Substitutions in a minibinder against mRNA interferase

Target, mRNA interferase: MRRGEVWVAQLNPNRGSEIGKIRPVLVIQADELTAVGDNPIIVLPITTQIYPSFKRWRISLPARDRLLKDGQIIVDQPRAIDRSRFGEGPLTTLTTDELASVEKSLKAVMGMW

Starting design, a three-helix minibinder of 85 residues: QDKEQEYENAYKNARTIIKLLRLVIEENGDDAKLKKSGKSYKEILKLAEYVSSEIKKEIKKGRKPPDVDKLYDKIMEIRDFLYDD

In silico complex, binder last:
């Protein structure tokens, strides 16, 4: 797993006893931290249920490679996911420009102007 | 040509889904179900394993059998159940 890659993973449940959803995620964690090897992976969830009336903190990601359906990266919901929760991948990799757009939005969400 | 890559991608996606379904069942039991649809994770896993095996056989042969498009559609249906939950 490398920063900018899209994988399928099982998320943490929103409620404690629920089974977490399986969905695409964007790996946003620094490769140097991932290389440590014993820590969770910080991701942004991707939804395929696109709602055109709400685009705040969402970045469109068109279908390509193994990502077979258009998605939206949900920038305001970062998660830390255990490495055992990732499927085989990657589905695709963001371009430099796409990743820069995500980073800009994530900085704003995190109050890091 | 595009169809061949499409089937290879579908096979790889099925393998990914199978891994995660096995993890869910191992941790939550054979009777675990999707919250929204109520479908059994174990039944979905069996379907994904069957479809994955059939796609792999046809890729190895290098032929397009009449049912490969149906197998691809089944993978898409499984994905939609999982992602929409």
């Amino acid at each position: 797993m490398r920063r900018g890659e899209v994988w399928v993973a099982q998320l943490n449940p929103n409620r404690g006893s629920e089974i977490g959803k399986i969905r695409p995620v964007l790996v946003i964690q620094a490769d140097e931290l991932t290389a440590v090897g014993d820590n969770p992976i910080i991701v942004l969830p991707i939804t395929t249920q696109i709602y055109p009336s709400f685009k705040r903190w969402r970045i469109s990601l068109p279908a390509r490679d193994r990502l077979l359906k258009d998605g939206q990266i949900i920038v305001d919901q970062p998660r830390a996911i255990d490495r055992s929760r990732f499927g085989e991948g990657p589905l695709t990799t963001l371009t430099t420009d796409e990743l820069a757009s995500v980073e800009k939005s994530l900085k704003a969400v995190m109050g890091m102007w | 040509q595009d169809k061949e890559q499409e089937y290879e991608n579908a096979y790889k996606n099925a393998r990914t889904i199978i891994k995660l379904l096995r993890l869910v069942i191992e941790e939550n039991g054979d009777d675990a179900k999707l919250k929204k649809s109520g479908k059994s994770y174990k039944e979905i896993l069996k379907l994904a394993e069957y479809v994955s095996s059939e796609i792999k056989k046809e890729i190895k042969k290098g032929r397009k059998p009449p049912d490969v498009d149906k197998l691809y559609d089944k993978i898409m249906e499984i994905r939609d159940f999982l992602y929409d939950d």

The site combines nonpolar strand residues of the target (V8, A9, I22, P24) with loops that carry I19, L68 and the charged E18, R66, K69, R85 and E88. The binder meets it mainly through helices 1 and 3. Every structure and binding outcome described here is computed, not measured. Each variant is made from the running best, initially the starting design, and compared with it, and only higher-ranking variants are carried forward.

(1) N28H, S52A and M76Q give a better predicted binder, which becomes the running best. Binder H28 in helix 1 lies against target I19, and binder Q76 in helix 3 against target L68, as their predecessors do. Position 52 in helix 2 has no lasting target contact. Two hydrogen bonds to the target backbone disappear elsewhere, so the contacts do not explain the gain.

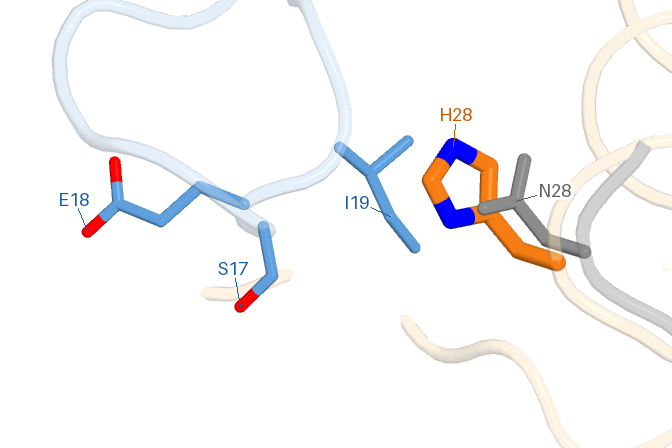
N28H near target S17, E18 and I19, with the old side chain gray, the new one orange and target residues blue. Throughout, dashed lines are the polar contacts of just the one model drawn; the text counts only contacts that most of the models share.

(2) With Y41F and L82E, the variant ranks far lower and has no reliable docked structure. In the running best, binder Y41 touches target I19, while L82 in helix 3 meets target I22 and makes a backbone hydrogen bond to target R23. A carboxylate may be costly beside that isoleucine, but the lost tyrosine hydroxyl could also matter.

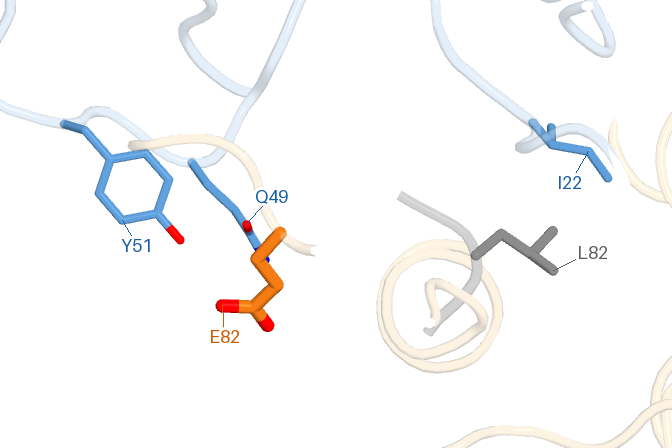
L82E overlaid on the earlier pose, with target I22, Q49 and Y51.

(3) K12H, K35F and L82M make a far poorer predicted binder, whose placement is uncertain. The original residues contact target R66, E18 and I22, respectively. Phenylalanine cannot keep the salt bridge from binder K35 to target E18, which is one possible cause among the three changes.

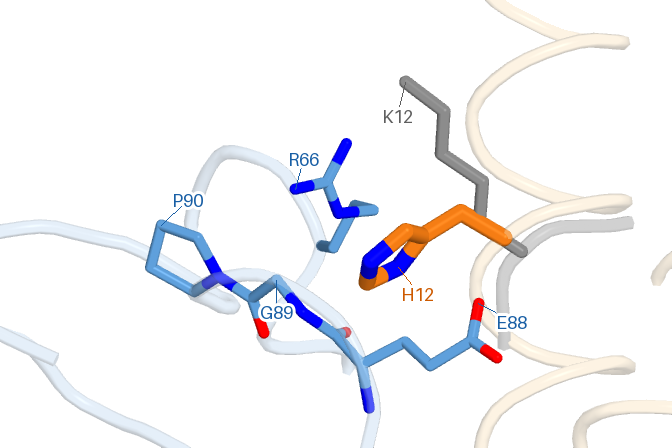
K12H with target R66, E88, G89 and P90.

(4) N9A and T16D, both in helix 1, rank higher and are kept. Binder position 9 still touches target R66. Binder D16 retains threonine's contacts with target V8, G87 and the E88 backbone, and turns a hydrogen bond with R66 into a salt bridge. That pairing may outweigh the nearby negative charge of E88, although neither substitution is tested alone.

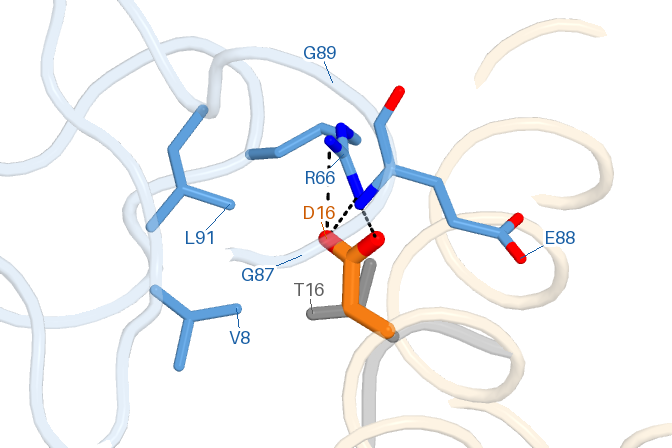
T16D with target V8, R66, G87 and E88.

(5) D16S, R79L and Y83W leave the ranking essentially unchanged and are not adopted. Binder S16 gives up the salt bridge to target R66, and L79 keeps contact with target L68 but not K69. Binder W83 trades target V8 and I22 for T48, L67 and K69. Gains and losses may cancel.

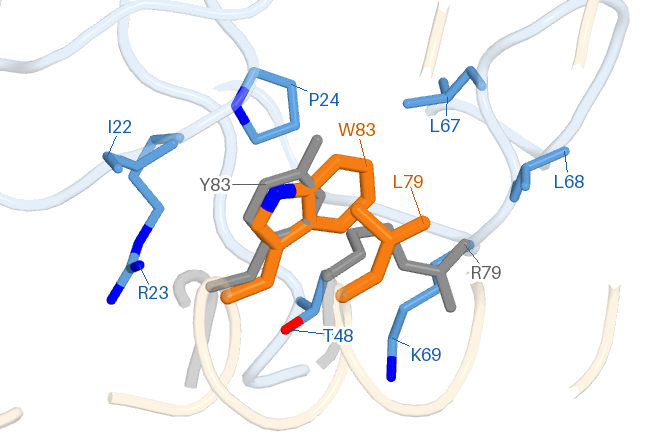
Y83W and R79L with target I22, P24, T48, L68 and K69.

(6) L20K alone ranks far lower, with no dependable pose. Binder L20, in helix 1, sits among target V8, A9, I22, R85 and F86. Lysine would have to shed water to enter this largely nonpolar patch, next to an arginine, which probably explains the drop.

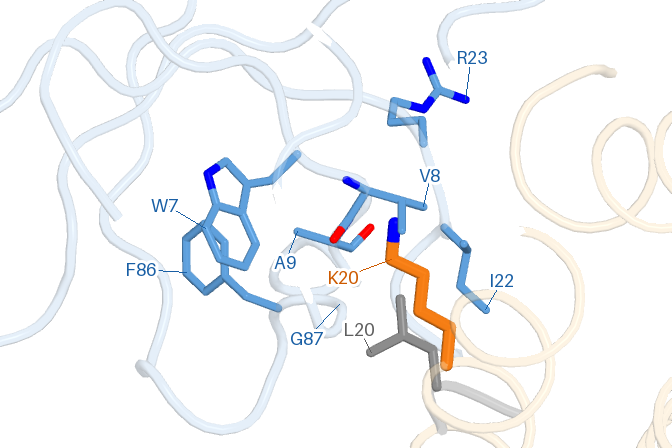
L20K overlaid on the earlier pose, with target V8, A9, I22 and F86.

(7) Combining D16E, L20A and K33L yields a far poorer predicted binder that cannot be placed reliably. Alanine would fill less of the patch around target V8, and glutamate lengthens the side chain paired with target R66. Either seems a likelier cause than the change at binder K33, a loop residue that only grazes target I19.

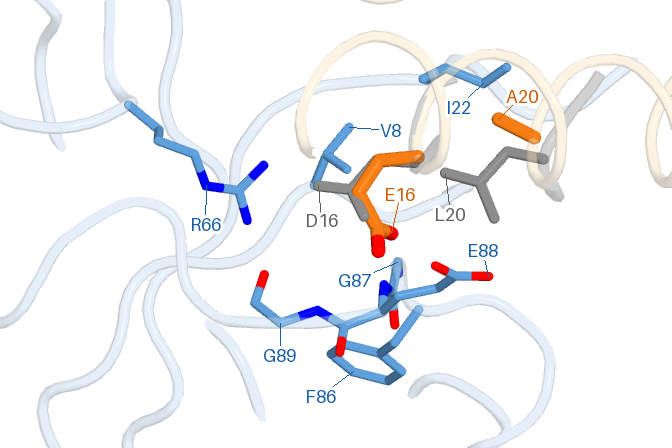
D16E and L20A overlaid on the earlier pose, with target V8, I22, R66 and E88.

(8) The variant with I25L, R79L and Y83F ranks higher and becomes the running best. Binder F83 keeps tyrosine's contacts with target V8, I22, R23 and P24, adding T48 and a backbone hydrogen bond to R23. Binder L79 stays against target L68, without arginine's positive charge near target K69. A less polar face on helix 3 plausibly suits this surface, though binder L25, with no persistent target contact, could contribute through the fold.

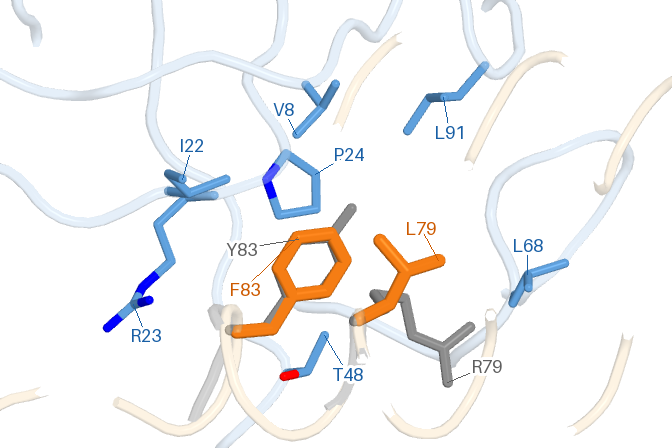
Y83F and R79L with target V8, I22, R23, P24, T48 and L68.

(9) K36E ranks level with the running best, which stays in place. This binder loop lysine only brushes target Q49, and glutamate finds no regular partner. The charge reversal is probably tolerated because it lies at the rim of the interface.

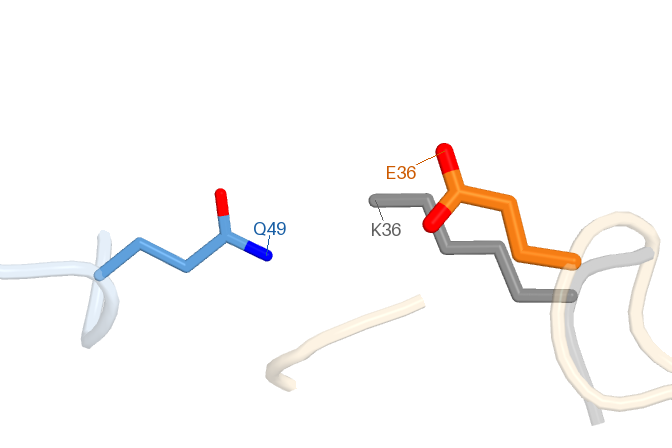
K36E with target Q49.

(10) K33R, K36F and Y41W together rank far lower. Binder R33 and F36 make little or no target contact, and W41 in helix 2 only skims target I19, where tyrosine rests more fully. Despite new contacts from binder L34 and D85, the salt bridge from binder K35 to target E18 is lost, as is the contact of binder D16 with target V8. The bulkier residues may shift how the binder sits.

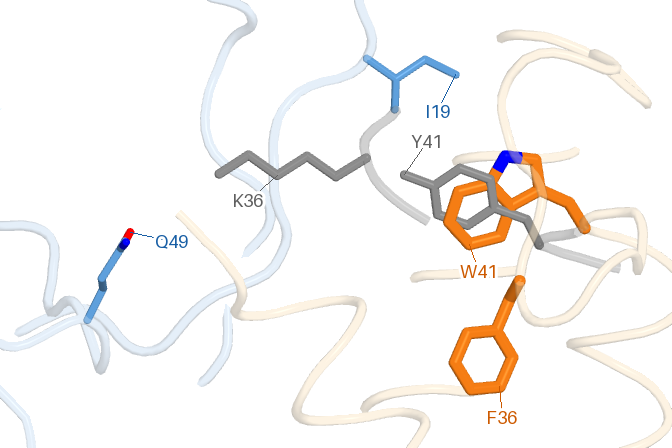
Y41W and K36F with target I19 and Q49.

(11) L20K, now on the background of variant 8, again gives a far poorer predicted binder with no settled pose. Leucine covers the same patch around target V8, A9 and I22 as before, and the repeat supports the inference that a positive charge is unwelcome there.

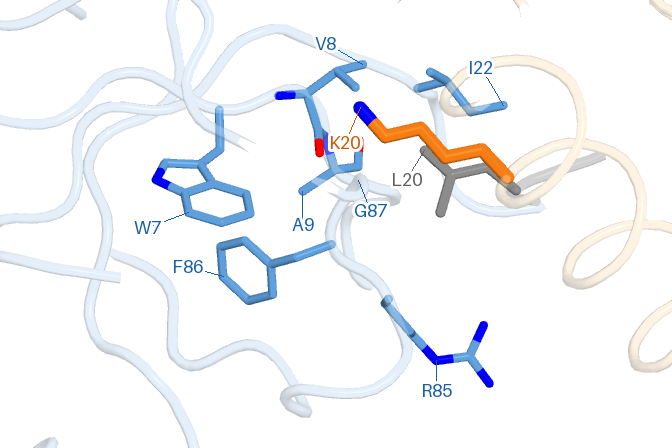
L20K overlaid on the earlier pose, with target V8, A9, I22, R85 and F86.

(12) With L20F, L21R and D84R, the design ranks far lower and its docking is unresolved. Phenylalanine may crowd the space that binder L20 fills. The arginines also add charge where binder L21 lightly touches target I22 and where the backbone of binder D84 hydrogen bonds to target Q49, so the cause remains open.

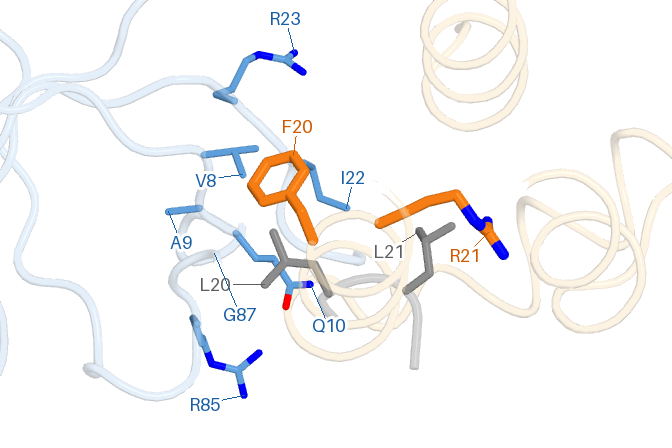
L20F and L21R overlaid on the earlier pose, with target V8, A9, Q10 and I22.

(13) L20Y, V24I and D80E produce a far poorer predicted binder. Binder Y20 gains hydrogen bonds to the backbone of target V8, R85 and G87, and binder I24 still meets target I19. However, the salt bridges from binder positions 80 and 27 to target K69 and R85, respectively, both disappear. The new hydrogen bonds apparently fail to compensate for the disturbance around them.

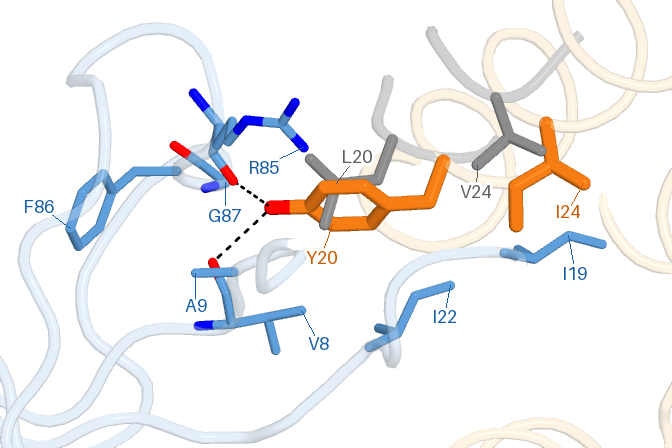
L20Y and V24I with target V8, I19, I22, R85 and G87.

(14) The pair K19D and L82Y ranks far lower, leaving no trustworthy pose. In the running best, binder K19 hydrogen bonds to the backbone of target F86, and the backbone of binder L82 to target R23. Aspartate cannot replace lysine as a donor, and tyrosine may be too bulky, but their effects are not separated.

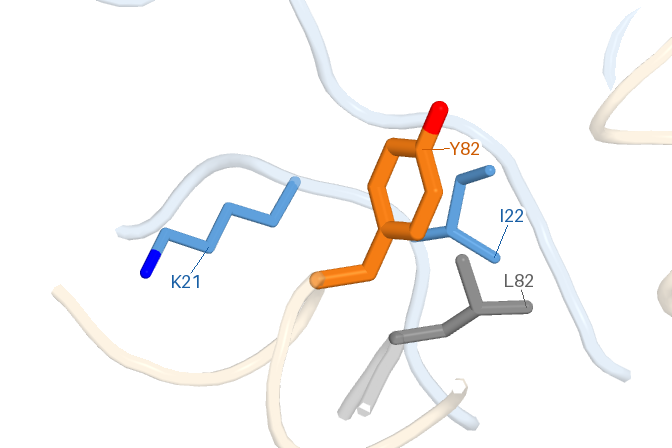
L82Y with target K21 and I22.

(15) A32E by itself makes a far poorer predicted binder. This binder loop alanine scarcely reaches target I19, and glutamate has no stable contact, so local contacts do not explain the size of the drop. As in variant 10, binder K35 loses target E18 and binder D16 loses target V8, suggesting an indirect shift.

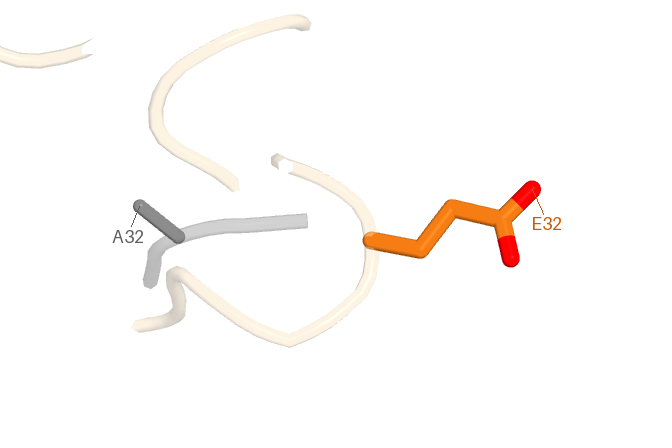
A32E with the old binder overlaid on the new pose and no target residue close enough to draw.

(16) D16E with D85Y ranks far lower, and the complex is not confidently modelled. Tyrosine cannot form the salt bridge that the binder's terminal D85 makes with target K21. Glutamate may also be too long for the space by target V8 and G87, although here, as in variant 7, it is not the only change.

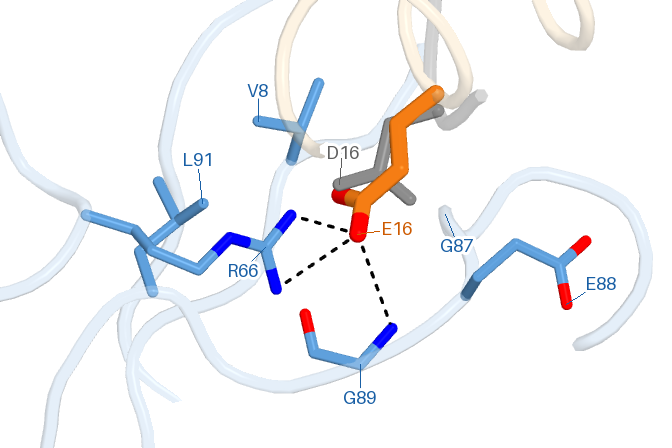
D16E with target V8, R66, G87 and E88.

(17) K12L gives a better predicted binder and is kept. Binder L12, in helix 1, still lies against target R66, though its backbone hydrogen bond is gone. That arginine now forms its salt bridge with binder E8 instead of D16, and binder N13 and Q76 gain contacts with target L68 and K69, respectively. Leucine probably helps by covering the arginine's aliphatic stem without bringing a like charge.

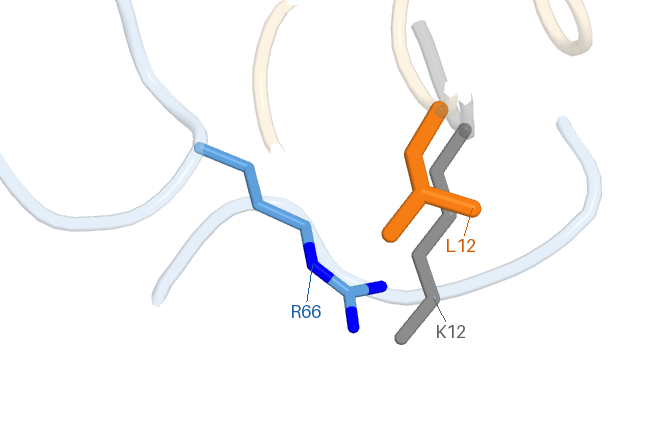
K12L with target R66.

Variant 17 is the best overall and ranks far higher than the starting design. It carries N9A, K12L, T16D, I25L, N28H, S52A, M76Q, R79L and Y83F, and its interface is predicted with confidence.

Final design: QDKEQEYEAAYLNARDIIKLLRLVLEEHGDDAKLKKSGKSYKEILKLAEYVASEIKKEIKKGRKPPDVDKLYDKIQEILDFLFDD

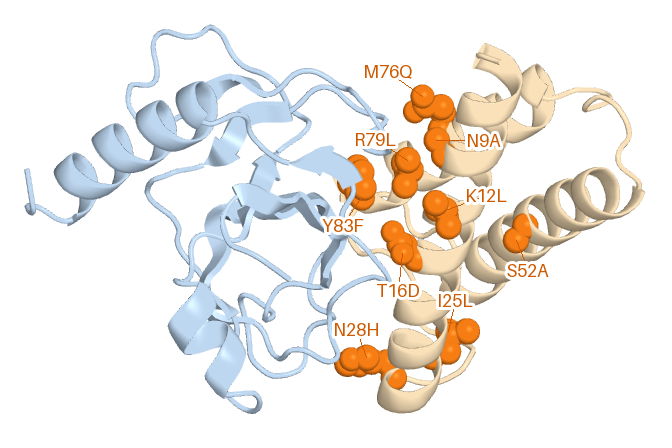
The final complex, with the target pale blue, the binder pale orange and side chains that differ from the start as orange spheres.

The predictions favor a nonpolar center, with binder L20 on target V8, A9 and I22, and binder F83 on target I22, P24 and T48. Leucines at binder positions 12 and 79 flank it, against target R66 and L68, while the short D16 hydrogen bonds to the backbone of target E88. Binder V24, H28 and Y41 gather around target I19. At the rim, complementary charges pair binder E8, R15, E27, K35 and D80 with target R66, E88, R85, E18 and K69, respectively.

Single substitutions argue most clearly against lysine at binder positions 20 and 12, and against glutamate at 32. Combined substitutions suggest, less firmly, avoiding alanine or aromatic rings at 20, glutamate at 16, and replacements of Y41 or L82.